A nanobody against L-fuculose phosphate aldolase

A site made mostly of loops poses a mixed chemical problem: exposed backbone groups need hydrogen-bond partners when they lose water, while nearby aromatic and methionine side chains offer nonpolar surface. The nanobody (VHH) described here faced such a site on L-fuculose phosphate aldolase from the Terrabacteria group. All structures were predicted, and every outcome was inferred from them rather than measured.

Target sequence: MDIKEISRLKEEMCEIGYRIQNNGFVAANDGNITVKIDEGQYLVTPTGASKGYMKPGMISIVNEEGEILDGLFKPSSEFKVHLCVYKHRPDARSVIHTHPPIATAYAVAGIPLDKYFLPEGICGIGSVPIVPYAIPGSQELADSMIPYLKDHNALLLENHGAVTVGNSLSEAYFKTETLEYSAKIMLLTSLIGRSHELPKEEIDKLLTRIREENPKLVHPGYRKYNSI

Starting nanobody: QVQLVESGGGLVQAGGSLRLSCAASGSISSFGFSGWYRQAPGKQRELVAAITGGGETGYADSVKGRFTLSRDNAKNTVYLQMNSLKPEDTAVYYCNVGSKDSYWGQGTQVTVSS

This is the structural model for those sequences.
């Protein structure tokens, strides 16, 4: 990847970080963004920095060991989580870890986001499972995601937060927005006291139309009706 | 509005030391980033030292071990201690504070003679 595209990605990472902080998807210095630029080479957000206050010069290039190849700052302490995704998802080009409050509340409650209320949620993120708790930044947490990575582009991390996966930085970010929006609707319908999902037949029609419009599109995670 | 004033530049012989200061005036809503850039004639401006809001410091390889960044929050001032200076360090040094709404000083000249 050439130097101009790397510079553009660093600028985009800073803009996405601003949007993440501004939308309240992280507190303090929480959250981290990575972009795969070549085999074994990743753009990473710095540890100990607010994602809303980054400059392009704070984005480092690291290898698979987290060693700095270029830049001033060490990667986020949770880089192992991102590396696990890239290892098991060759199609992934970006991974975002955030703590969106409503989605995280469901991760705390042990309630996965697997109700198909909205076409945009179904198409954008599908069902969202909860990965078992492990200490943040540990290899154990990274390993606990493995069974879910084949079939999902959004994961809740039990008592922790969320991970989204995209074939671009913007796609990974939009899945974060859709995740929190879907969690909000699930919360609001629980407060109303009634909800119903779209019937399977309507979901199948929706996904068929999407495949017809984009025959090469890798399907977003969609496992509720298909046993693992 | 925030204004940044750099000082402490000058002419120094190779192997010498300088201490740059960057004093902020006015209210700053966030210090999430504080850093020193430099620009040599005909070259692009480069980040040489920075500190995050969480206190993590980072240095370009060309200055690591020779430059030390510090911040005094009570005085709204960022310092750059530059030791073992080389002619290659000759540049205008700029203080930058903030991120999306960031602020720049006017720059201070550092000249290192051989």
């Amino acid at each position: 990847m050439d130097i101009k595209e790397i510079s553009r990605l660093k600028e985009e990472m800073c803009e996405i970080g601003y949007r993440i902080q501004n939308n309240g998807f992280v507190a303090a210095n929480d959250g981290n963004i990575t972009v795969k630029i070549d085999e074994g080479q990743y753009l990473v957000t710095p540890t100990g920095a607010s994602k809303g206050y980054m400059k392009p010069g704070m984005i480092s290039i690291v290898n698979e060991e987290g060693e700095i190849l270029d830049g001033l700052f060490k990667p986020s302490s949770e880089f192992k989580v991102h590396l696990c995704v890239y290892k098991h998802r060759p199609d992934a080009r970006s991974v975002i870890h955030t703590h969106p409050p409503i989605a995280t509340a469901y991760a705390v409650a042990g309630i996965p986001l697997d109700k198909y209320f909205l076409p945009e949620g179904i198409c954008g993120i599908g069902s969202v499972p909860i990965v078992p708790y492990a200490i943040p930044g540990s290899q154990e947490l990274a390993d606990s995601m493995i069974p879910y990575l084949k079939d999902h582009n959004a994961l809740l991390l039990e008592n922790h937060g969320a991970v989204t996966v995209g074939n671009s930085l913007s796609e990974a970010y939009f899945k974060t927005e859709t995740l929190e929006y879907s969690a909000k609707i699930m919360l609001l319908t629980s407060l109303i006291g009634r909800s119903h999902e779209l019937p399977k037949e309507e979901i199948d029609k929706l996904l068929t139309r999407i495949r017809e419009e984009n025959p090469k599109l890798v399907h977003p995670g969609y496992r509720k009706y298909n046993s693992i | 509005q925030v204004q940044l004033v750099e000082s402490g530049g000058g002419l120094v012989q190779a192997g010498g030391s300088l201490r740059l200061s960057c004093a902020a005036s006015g209210s700053i809503s966030s210090f999430g980033f504080s850093g020193w850039y430099r620009q040599a004639p005909g070259k692009q401006r480069e980040l040489v030292a920075a500190i995050t809001g969480g206190g993590e410091t980072g240095y370009a390889d060309s200055v690591k071990g020779r430059f030390t960044l510090s911040r005094d929050n009570a005085k709204n001032t960022v310092y750059l201690q530059m030791n073992s200076l080389k002619p290659e360090d000759t540049a205008v040094y700029y203080c930058n504070v903030g991120s999306k709404d960031s602020y720049w000083g006017q720059g201070t000249q550092v000249t290192v003679s051989s």

Residues are numbered sequentially along each chain, without an antibody numbering scheme. All three of the nanobody's binding loops (CDRs) met the target, as did its framework residue Leu47. Each trial modified the running best, initially the starting design.

Trial 1, F33L/D101G, was predicted to be harmful. In CDR1, Phe33 had rested against the target's Lys55 and Met58, whereas Asp101 in CDR3 had no consistent partner. The variant could not be placed reliably on the target. Losing the aromatic ring may have mattered, but so may a looser CDR3.

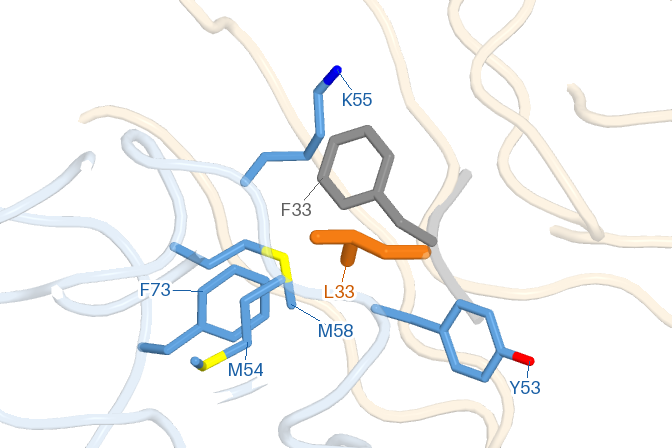
F33L, overlaid on the earlier pose near target Lys55, Met58 and Phe73, with the old side chain gray, the new one orange and target residues blue. The close-ups each come from a single predicted structure, whose polar contacts are dashed; the text follows the consensus of the predictions, so the two can differ.

In trial 2, G54P lowered computed binding. Gly54 in CDR2 had shared a backbone-to-backbone hydrogen bond with target Gly48, and the variant's placement was uncertain. Proline lacks an amide hydrogen and restricts backbone angles, either of which could have disrupted that pairing.

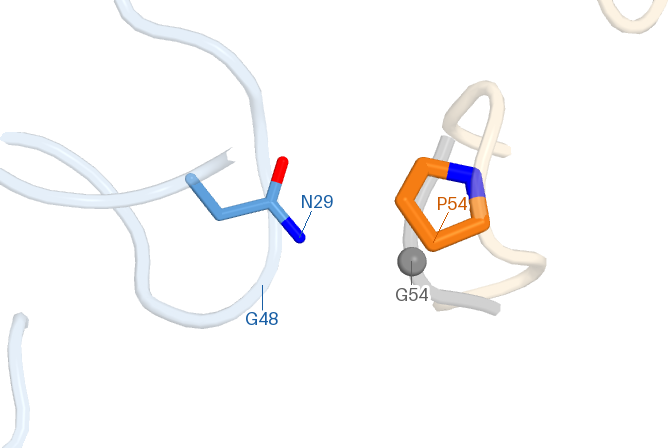
G54P beside target Asn29 and Gly48.

Trial 3 introduced S102A, which was expected to give a weaker binder. The hydroxyl of Ser102 in CDR3 had hydrogen-bonded to target Lys55. Alanine left no dependable model of the complex, suggesting that this lysine needed a polar partner.

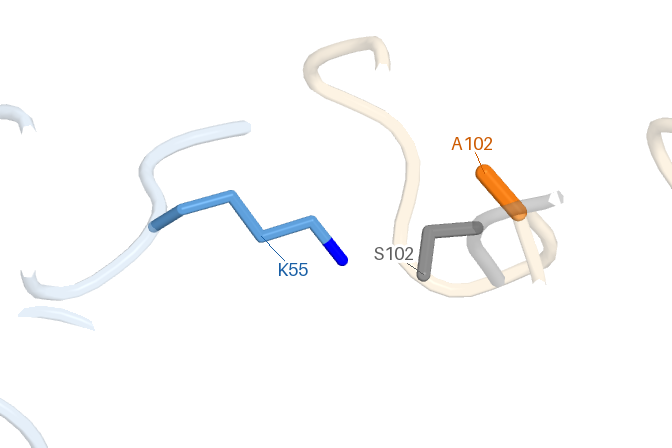
S102A beside target Lys55.

Trial 4, S34I/S99G, left computed binding about the same. Position 34 in CDR1 made no lasting contact in either form. In CDR3, Ser99 had hydrogen-bonded to the backbone of target Gly52 and lain against Tyr53 and Met54, while glycine only grazed target Lys55 and Pro56. The serine's contacts seemed dispensable or compensated for. The starting design remained the running best.

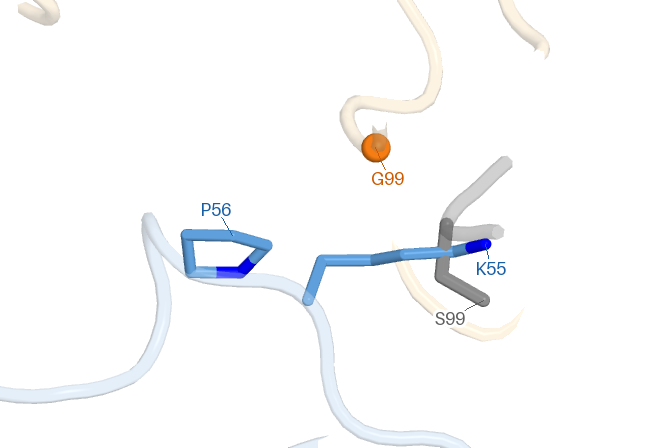
S99G near target Lys55 and Pro56, with the old binder overlaid on the new pose.

With S99G/S102E in trial 5, computed binding went up. Gly99 again gave up the serine's contacts, only brushing target Tyr53 and Lys55, while Glu102 lay against Lys55 in place of the earlier hydrogen bond. A carboxylate near a positive side chain offered a plausible explanation, although S102E was never tested alone. Both replacements were carried forward.

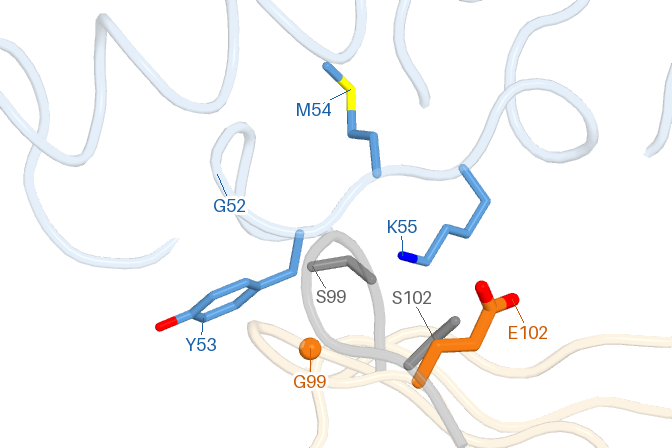
S99G/S102E alongside target Gly52, Tyr53, Met54 and Lys55.

Trial 6, G53T/G55Q in CDR2, was predicted to be harmless. Both glycines had lightly touched target Gly48. Thr53 gained a hydrogen bond to target Asn29, and Gln55 found no regular partner. The new bond may only have repaid the cost of displacing water, and the pair was not kept.

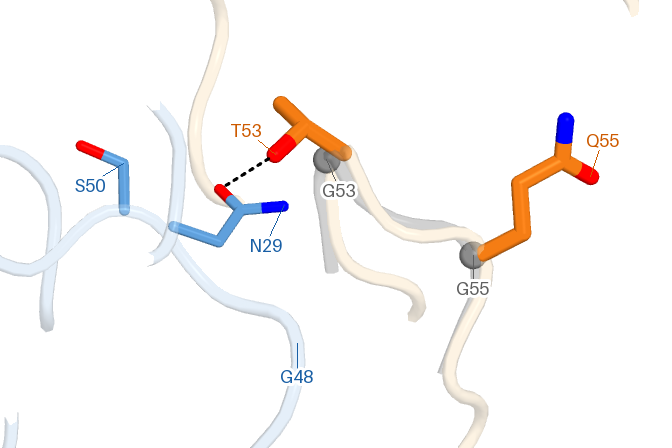
G53T/G55Q near target Asn29, Gly48 and Ser50.

In trial 7, T57I made no appreciable difference to computed binding. Threonine and isoleucine at this CDR2 position both skimmed target Phe73, so the more hydrophobic side chain apparently buried little extra surface. Thr57 stayed.

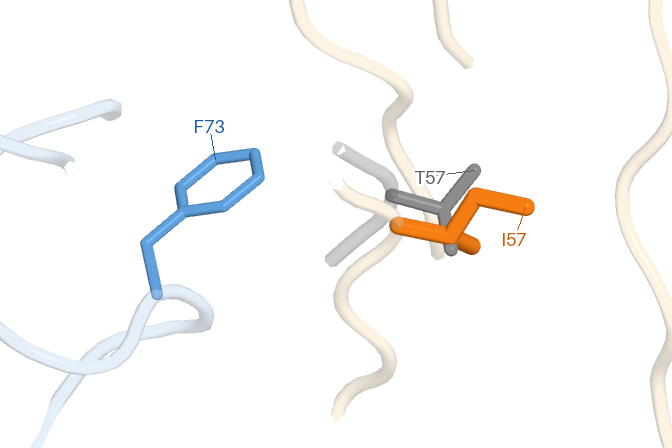
T57I beside target Phe73.

Trial 8, E56S, was expected to yield a weaker binder. Glu56 in CDR2 had leaned on target Thr47, whereas serine made only glancing contact with Thr47, Gly48 and Phe73. No salt bridge was involved, so the loss may have reflected reach more than charge. Glu56 was retained.

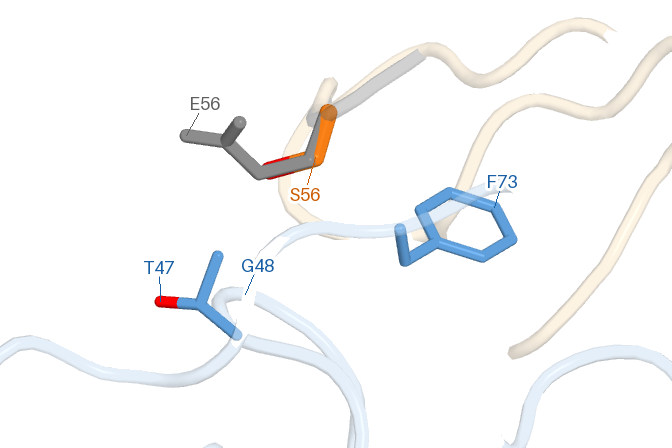
E56S near target Thr47, Gly48 and Phe73.

Trial 9 made G53S/G55H, and computed binding held about level. Ser53 hydrogen-bonded to target Asn29, as threonine had, and His55 lost glycine's faint contact with target Gly48. A second hydroxyl at position 53 thus brought no net gain alongside a larger residue at 55, and both glycines stayed.

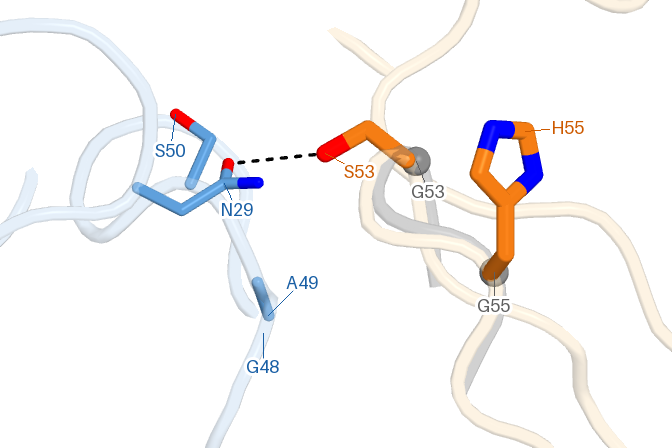
G53S/G55H near target Asn29, Gly48, Ala49 and Ser50.

Trial 10, G32N/K100P, was predicted to be helpful. In the running best, Gly32 in CDR1 and Lys100 in CDR3 had scarcely reached target Tyr53. Asn32 settled against target Ala49, Ser50 and Tyr53, hydrogen-bonding to the backbone of the last two, and Pro100 also pressed on Tyr53. An amide suits exposed backbone because it both donates and accepts hydrogen bonds, and proline's ring fits well against aromatics. Their contributions were not separated, and both joined the running best.

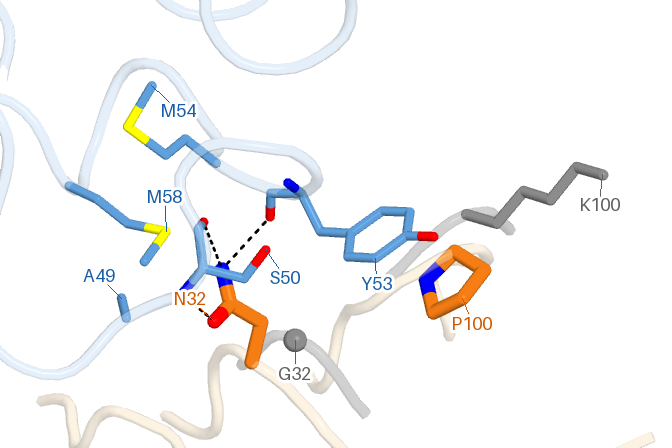
G32N/K100P with target residues including Ala49, Ser50 and Tyr53.

In trial 11, G98F was expected to give a far stronger binder. Gly98 in CDR3 had made no persistent contact, but phenylalanine lay against target Tyr53, Met54 and Lys55. The binder's Phe33 also gained contacts with target Pro46, Ala49 and Phe73. The new ring probably filled empty space and helped seat CDR1. This replacement was carried forward.

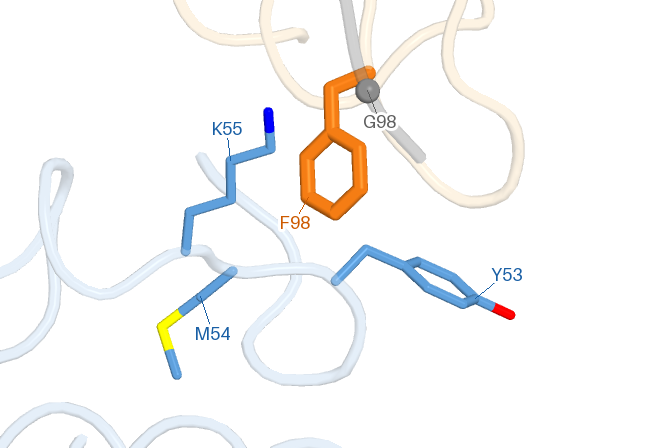
G98F beside target Tyr53, Met54 and Lys55.

Trial 12, F31Y/T57I, was predicted to be neutral. Neither aromatic residue at CDR1 position 31 engaged the target consistently. Thr57 had brushed target Leu72 and Phe73, and Ile57 brushed only Phe73. Both positions appeared peripheral, and neither replacement was kept.

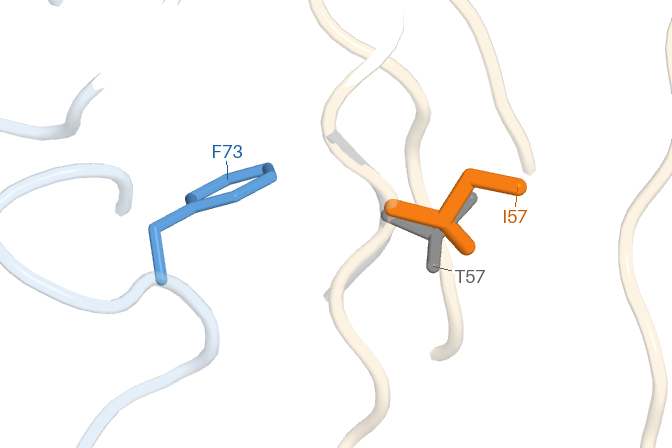
T57I next to target Phe73.

With T52R/G58S in trial 13, computed binding went down sharply. In CDR2, Thr52 had hydrogen-bonded to the backbone of target Gly48 while nestling against Gly48, Ala49 and Phe73, and Gly58 had just reached target Leu72 and Phe73. No reliable arrangement emerged for the variant. Arginine was plausibly too long for threonine's niche, though Ser58 may have contributed.

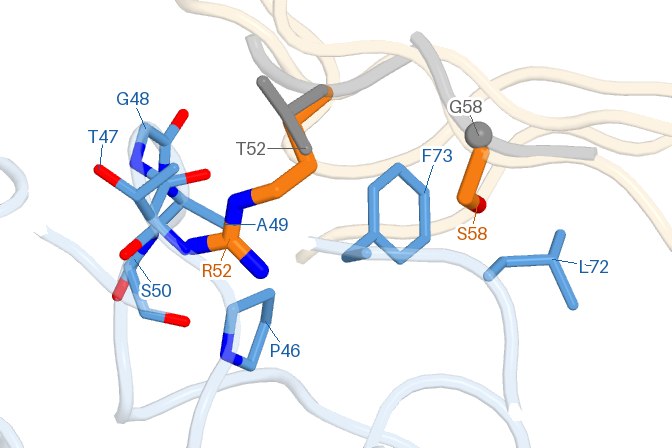
T52R/G58S, overlaid on the earlier pose near target Gly48, Ala49, Leu72 and Phe73.

Trial 14, F98L/G99Y, was predicted to be very harmful. Of Phe98's target partners, Leu98 kept Lys55 but lost Tyr53 and Met54. Tyr99 found no stable contact where glycine had grazed target Tyr53, and the binder's Phe33 lost target Pro46 and Ala49. This resembled a reversal of trial 11, although bulk at position 99 could also have distorted the loop. The pair was dropped.

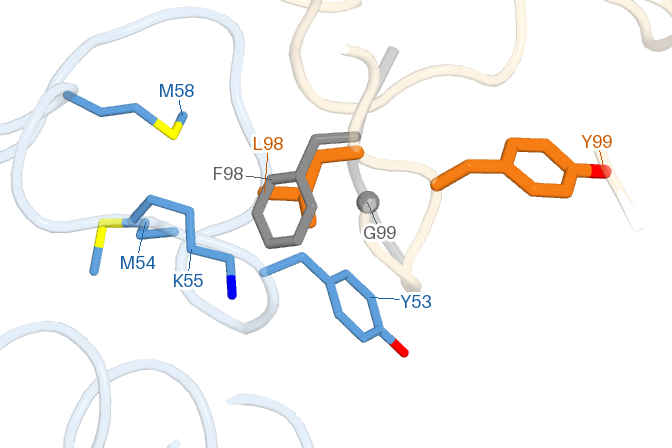
F98L/G99Y near target Tyr53, Met54, Lys55 and Met58.

The best design overall came from trial 11 and carried G32N/G98F/S99G/K100P/S102E. It was expected to be a far stronger binder than the start, and its confidently modelled interface included a salt bridge from Glu102 to target Lys55.

Final nanobody: QVQLVESGGGLVQAGGSLRLSCAASGSISSFNFSGWYRQAPGKQRELVAAITGGGETGYADSVKGRFTLSRDNAKNTVYLQMNSLKPEDTAVYYCNVFGPDEYWGQGTQVTVSS

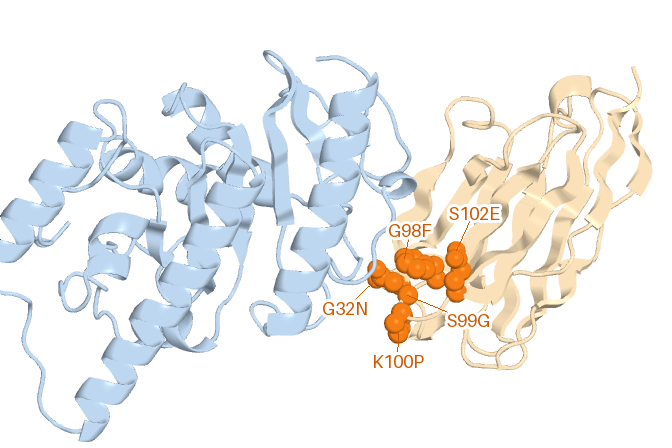
The final complex, with the target pale blue, the binder pale orange and side chains that differ from the start as orange spheres.

The predictions favored a binder that combined aromatic packing with hydrogen bonds to the target's backbone. The clearest preference was for Phe98 against target Tyr53, Met54 and Lys55, accompanied by Phe33 against target Pro46, Ala49, Met58 and Phe73. Backbone partners came from an amide at binder position 32, a compact hydroxyl side chain at 52 and glycine at 54. Around these, the favored design had proline at 100 against target Tyr53, a long side chain at 56 reaching target Thr47, and a polar, probably best acidic, residue at 102 facing target Lys55. The predictions argued against proline at 54, serine at 56 and alanine at 102. On the evidence of paired replacements only, they also disfavored leucine at 33 or 98 and bulky residues at 52 or 99. The replacements tried at 31, 34, 53, 55 and 57 appeared tolerated but offered no predicted gain.